Researcher: The target is the ATP-dependent Clp protease adaptor ClpS from Pseudonocardiaceae: MMARERAWVVQLHDDDINTIEGVVYVLHEVLGFPIEGGVQAARDVDKNGTAVLGRYESQEHAEALVAQLQIFGLWASMKWT

The starting binder is an antibody Fv, numbered sequentially along each chain: VH: QVQLVQSGAEVKKPGESVKVSCKASGYTFTDSFIHWVRQAPGQGLEWMGWINVKNDLTQYNEKFKGRVTITADKSTSTAYMELSSLRSEDTAVYYCARLSDPLEYWGQGTTVTVSS VL: DIQMTQSPSSLSASVGDRVTITCKASQNSTYYLAWYQQKPGKAPKLLISSTTTLQSGVPSRFSGSGSGTDFTLTISSLQPEDFATYFCQQHDGPLVTFGQGTKVEIK

How does it sit?

Modeller: All structures and binding outcomes here are computed, not measured. Heavy-chain Phe33, Trp50, Asn52 and Leu57 cover target residues Glu29 to Gly32. Light-chain Tyr32 and His91 rest against target Pro34, while CDR-L3 also reaches target Phe33, Tyr56 and Leu65. This design is our initial running best.

Researcher: What does heavy-chain Asp101 to Gln do?

Modeller: The modelled interface deteriorates sharply. In CDR-H3, the aspartate lies against target Ile35 and hydrogen-bonds to its backbone. The variant has no reliable pose, perhaps because that bond needs a short, charged acceptor.

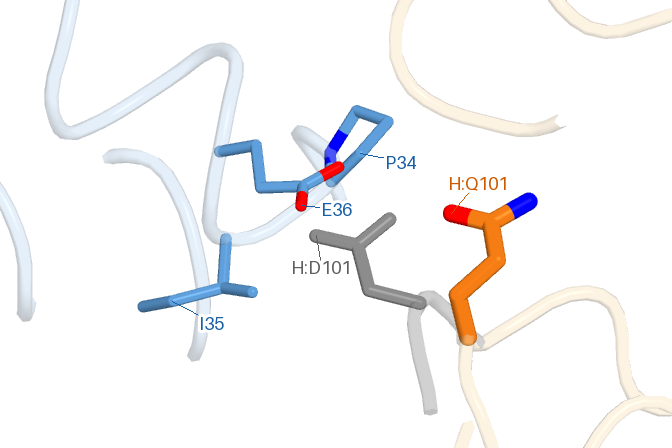
Heavy-chain Asp101 to Gln, overlaid on the earlier pose, with the old side chain gray, the new orange, and target Pro34, Ile35 and Glu36 blue. These views use one predicted model apiece and draw its polar contacts as dashes; some don't hold up in repeat predictions, and the text doesn't count them.

Researcher: And light-chain Gln27 to Glu?

Modeller: It is predicted to be neutral and is not kept. This CDR-L1 residue trades a hydrogen bond with target Arg55 for a salt bridge. Heavy-chain Gln59 gains a bond to target Tyr56, but light-chain Asp92 loses its bond to the target Arg55 backbone, so the changes may cancel.

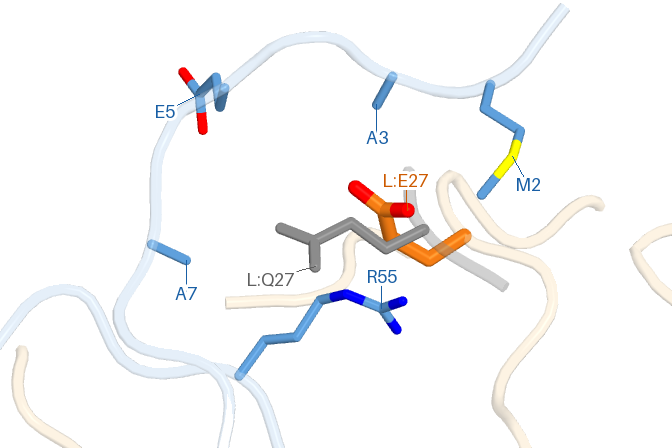
Light-chain Gln27 to Glu, with target Glu5 and Arg55.

Researcher: What about heavy-chain Leu57 to Ala?

Modeller: That variant underperforms in silico. The CDR-H2 leucine nestles against target Val30 and Gln68, and with alanine the binder cannot be placed confidently. A methyl group is probably too small to fill that space.

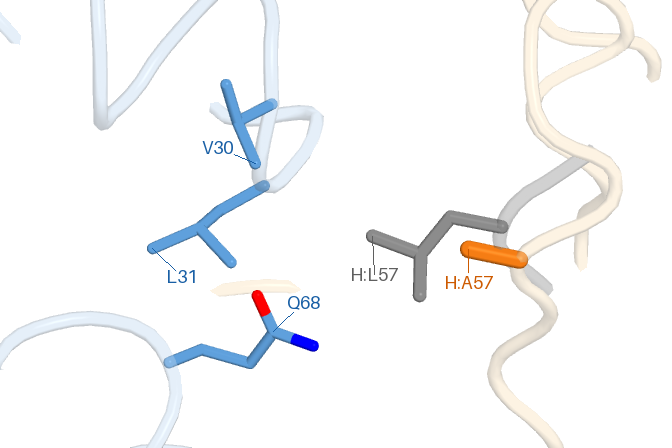
Heavy-chain Leu57 to Ala, with target Val30, Leu31 and Gln68.

Researcher: How does light-chain Asp92 to Pro fare?

Modeller: It is predicted to be strongly deleterious. The aspartate bonds to the backbone of target Arg55, whereas the variant finds no dependable docking. Proline lacks both a polar side chain and an amide hydrogen, and may also distort CDR-L3.

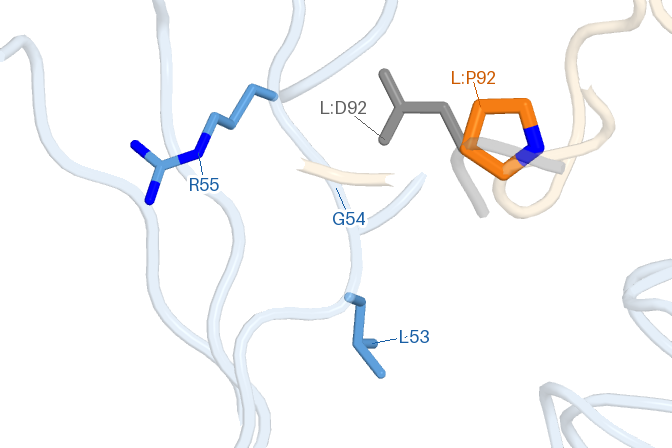
Light-chain Asp92 to Pro, with target Leu53, Gly54 and Arg55.

Researcher: And light-chain Tyr31 to Lys?

Modeller: It underperforms badly in silico. The CDR-L1 tyrosine lies across target Gly37, Gln40 and Ala41 and hydrogen-bonds to target Asp44. Although lysine could in principle pair with that acid, the pose becomes uncertain. A charge may be hard to accommodate here.

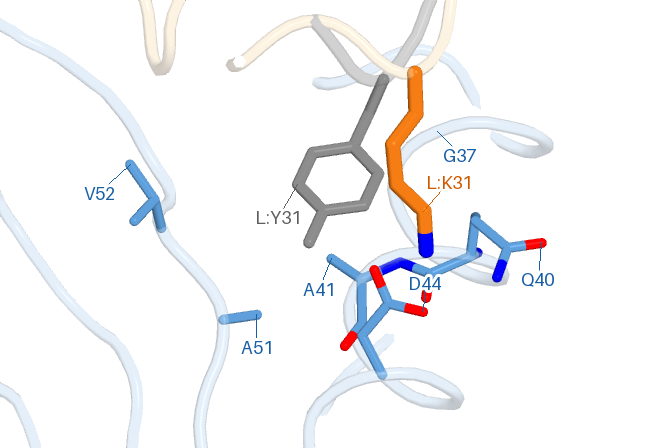
Light-chain Tyr31 to Lys, overlaid on the earlier pose, with target Gly37, Gln40, Ala41 and Asp44.

Researcher: What happens with heavy-chain Leu57 to Met?

Modeller: The modelled interface holds about level, so leucine stays. Methionine keeps the contact with target Val30 and touches Leu31 instead of Gln68. Taken with alanine, this suggests that the site needs nonpolar bulk but accepts different shapes.

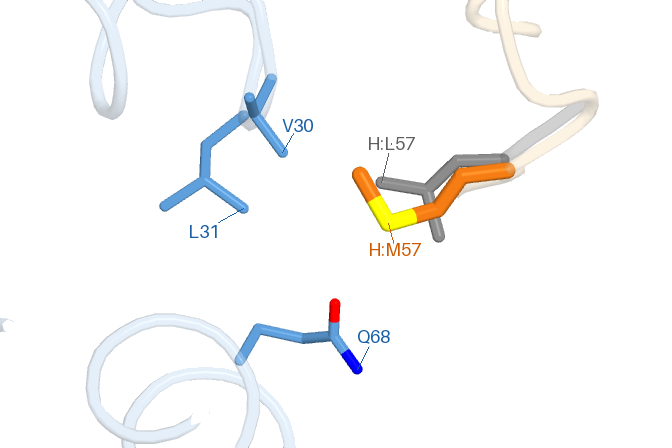
Heavy-chain Leu57 to Met, with target Val30, Leu31 and Gln68.

Researcher: What about light-chain Tyr31 to Asp?

Modeller: The modelled interface deteriorates severely. No trustworthy pose emerges to show what replaces the ring's contacts. Repulsion from target Asp44, the tyrosine's hydrogen-bond partner, is a plausible cause.

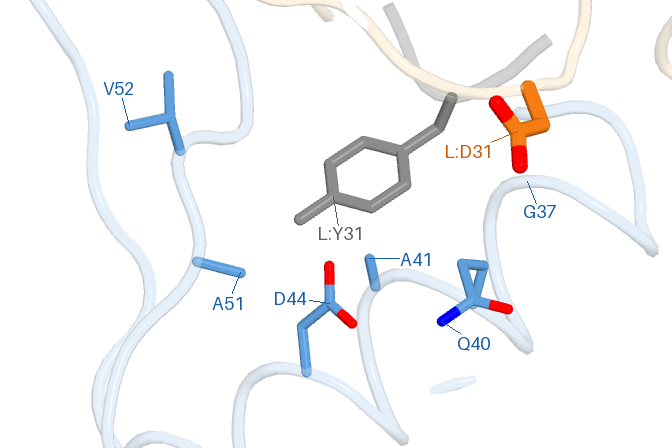
Light-chain Tyr31 to Asp, overlaid on the earlier pose, with target Gly37, Gln40, Ala41 and Asp44.

Researcher: And light-chain Ser50 to Val?

Modeller: This mutation is predicted to be neutral, leaving the starting design as the running best. In CDR-L2, valine still touches target Glu36 but cannot make serine's hydrogen bond to it. The backbone bond between light-chain Gly93 and target Leu53 also disappears, so neither bond seems essential.

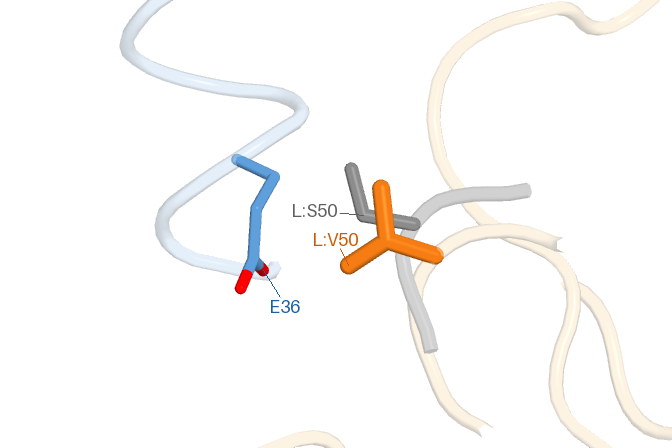
Light-chain Ser50 to Val, with target Glu36.

Researcher: What does light-chain Leu95 to Tyr do?

Modeller: The modelled interface improves, and this variant becomes the running best. Tyrosine retains leucine's contact with target Tyr56, while also leaning on target His61 and hydrogen-bonding to its backbone. A larger ring with a polar tip probably suits these aromatic neighbours.

Elsewhere, heavy-chain Thr58 and Gln59 gain hydrogen bonds to target Gln68, though heavy-chain Glu62 nears the like charge of target Glu60. Light-chain Asp92 loses its bond to target Arg55, and light-chain Tyr31 lets go of target Ala41 and Asp44.

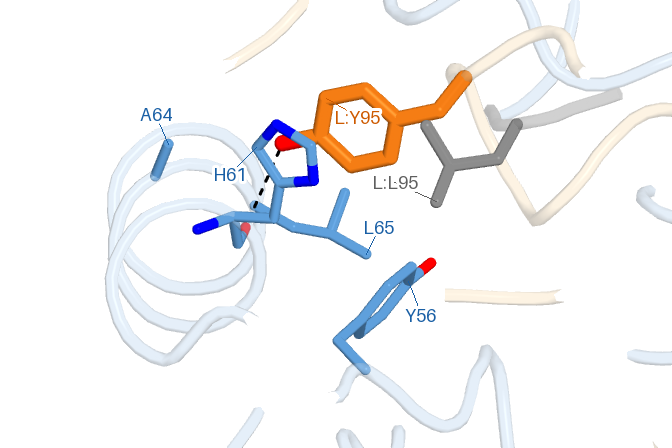
Light-chain Leu95 to Tyr, with target Tyr56, His61, Ala64 and Leu65.

Researcher: How about light-chain Tyr31 to Asn?

Modeller: It outperforms the running best in silico and is carried forward. Tyrosine still touches target Gly37 and Gln40, whereas asparagine has no lasting partner, and light-chain Asp1 loses its packing against target His61. These contacts do not explain the gain. A neutral amide may be easier to accommodate than lysine or aspartate, but those variants lack light-chain Tyr95, so the comparison is imperfect.

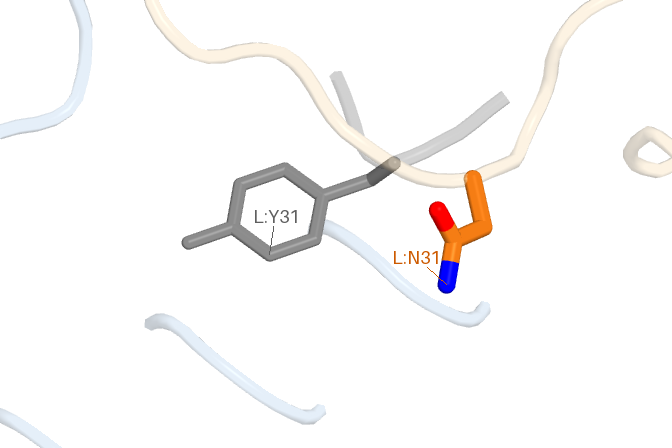
Light-chain Tyr31 to Asn, with the old binder overlaid on the new pose and no target residue near enough to draw.

Researcher: And light-chain Tyr32 to Ser?

Modeller: That is predicted to be highly deleterious. The CDR-L1 ring rests on target Pro34, and with serine the binder's placement is unresolved. Aromatic faces pair well with proline, and serine presumably offers too little surface.

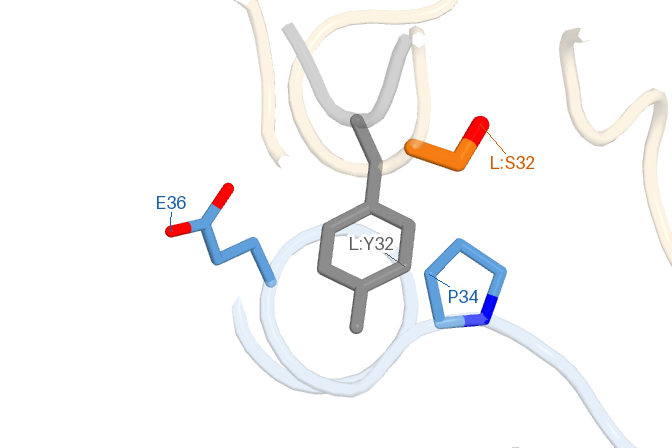
Light-chain Tyr32 to Ser, overlaid on the earlier pose, with target Pro34 and Glu36.

Researcher: What about heavy-chain Asn55 to Met?

Modeller: The mutation is predicted to be beneficial and joins the running best. The CDR-H2 asparagine only grazes target Val30 and Phe72, while methionine settles against Phe72. Its longer, flexible, nonpolar side chain is likely a better partner for that ring. Heavy-chain Gln59 gives up its packing against target Gln68 but keeps the hydrogen bond.

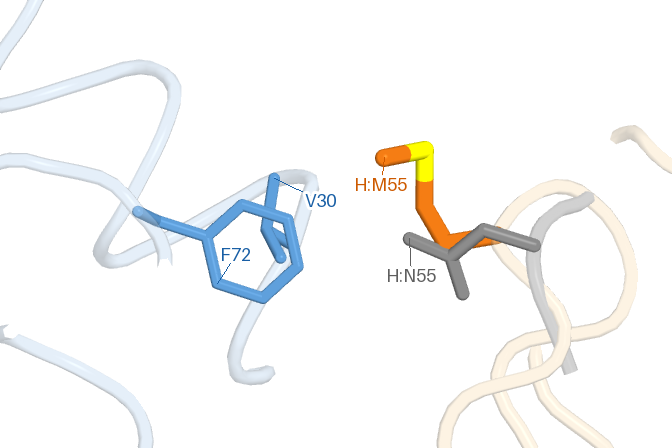
Heavy-chain Asn55 to Met, with target Val30 and Phe72.

Researcher: How does light-chain Tyr32 to Ser fare on this background?

Modeller: Again the modelled interface deteriorates greatly. Tyrosine here touches both target Pro34 and Glu36, and serine leaves no convincing pose. The added methionine apparently cannot compensate.

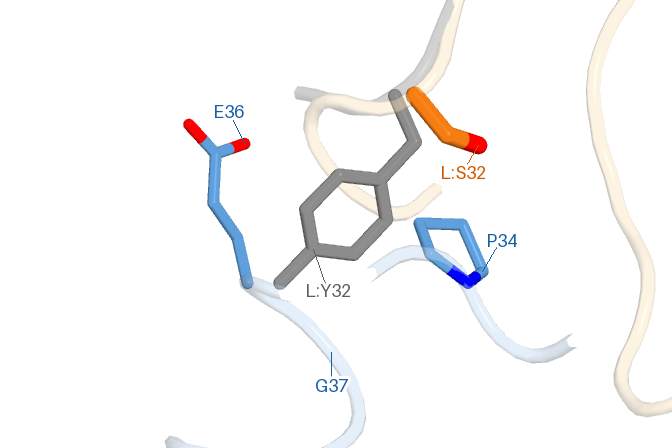
Light-chain Tyr32 to Ser, overlaid on the earlier pose, with target Pro34, Glu36 and Gly37.

Researcher: And light-chain Ser29 to Thr?

Modeller: It underperforms in silico, so serine remains. Neither residue makes persistent contact with the target in this background, so the contacts offer no explanation.

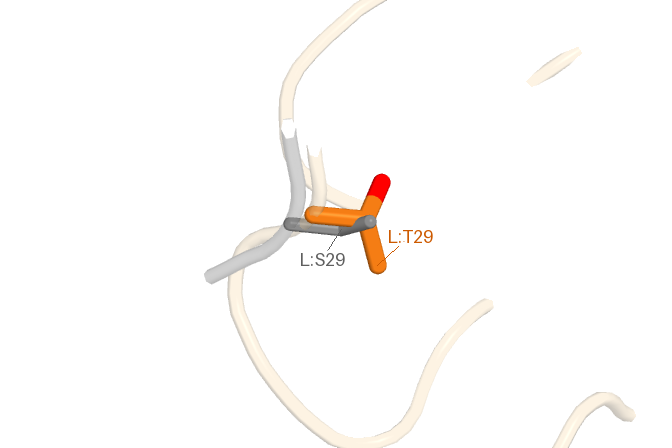
Light-chain Ser29 to Thr, with no target residue near enough to draw.

Researcher: What does light-chain Tyr32 to Asn do?

Modeller: In silico, it underperforms by a wide margin. Asparagine keeps the contact with target Pro34 but not Glu36. Farther away, heavy-chain Leu57 and Thr58 lose contacts with target Gln68, and heavy-chain Glu62 stops packing against target Glu60. Together with the serine variants, this suggests that the ring helps seat the whole Fv.

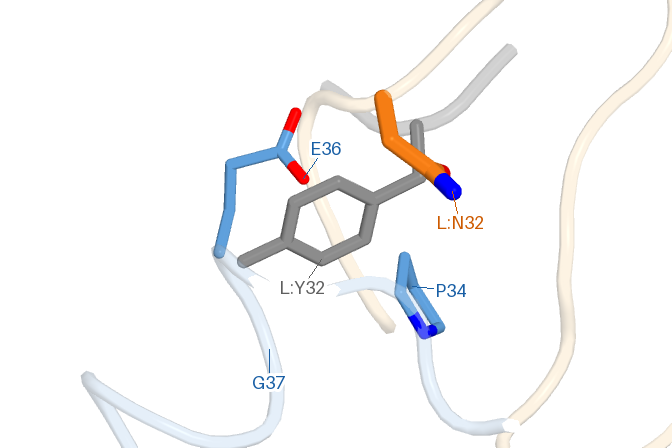
Light-chain Tyr32 to Asn, with target Pro34, Glu36 and Gly37.

Researcher: Which design is best overall?

Modeller: The one combining light-chain Leu95 to Tyr, light-chain Tyr31 to Asn and heavy-chain Asn55 to Met. It far outperforms the start in silico, with a confidently predicted interface: VH: QVQLVQSGAEVKKPGESVKVSCKASGYTFTDSFIHWVRQAPGQGLEWMGWINVKMDLTQYNEKFKGRVTITADKSTSTAYMELSSLRSEDTAVYYCARLSDPLEYWGQGTTVTVSS VL: DIQMTQSPSSLSASVGDRVTITCKASQNSTNYLAWYQQKPGKAPKLLISSTTTLQSGVPSRFSGSGSGTDFTLTISSLQPEDFATYFCQQHDGPYVTFGQGTKVEIK

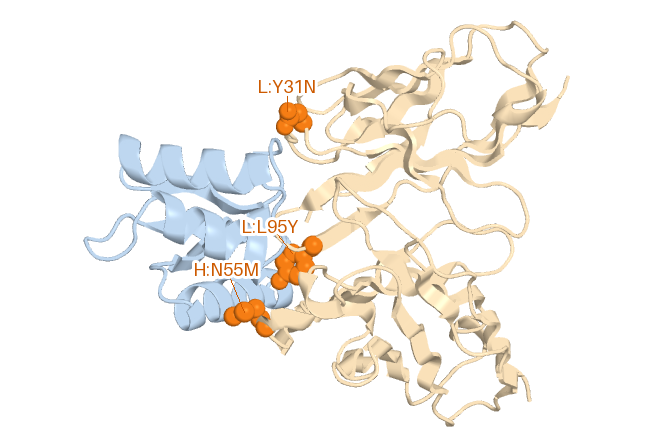
The final complex, with the target pale blue, the binder pale orange and side chains that differ from the start as orange spheres.

Researcher: What does this target want from a binder?

Modeller: The predictions favor tyrosine at light-chain 32, against target Pro34, and at light-chain 95, against target Tyr56 and His61. They favor sizeable nonpolar side chains in CDR-H2: methionine at heavy-chain 55 for target Phe72, and leucine or methionine at heavy-chain 57 for target Val30. Heavy-chain Phe33, Trp50 and Asn52 and light-chain His91 and Pro94 also carry the modelled interface, though no variant tests them. With light-chain Tyr95 present, small, neutral asparagine is preferred to tyrosine at light-chain 31.

The predictions argue against shrinking light-chain Tyr32 or heavy-chain Leu57, and against threonine at light-chain 29. At least in the starting background, they also disfavor lysine or aspartate at light-chain 31, proline in place of light-chain Asp92, and glutamine in place of heavy-chain Asp101.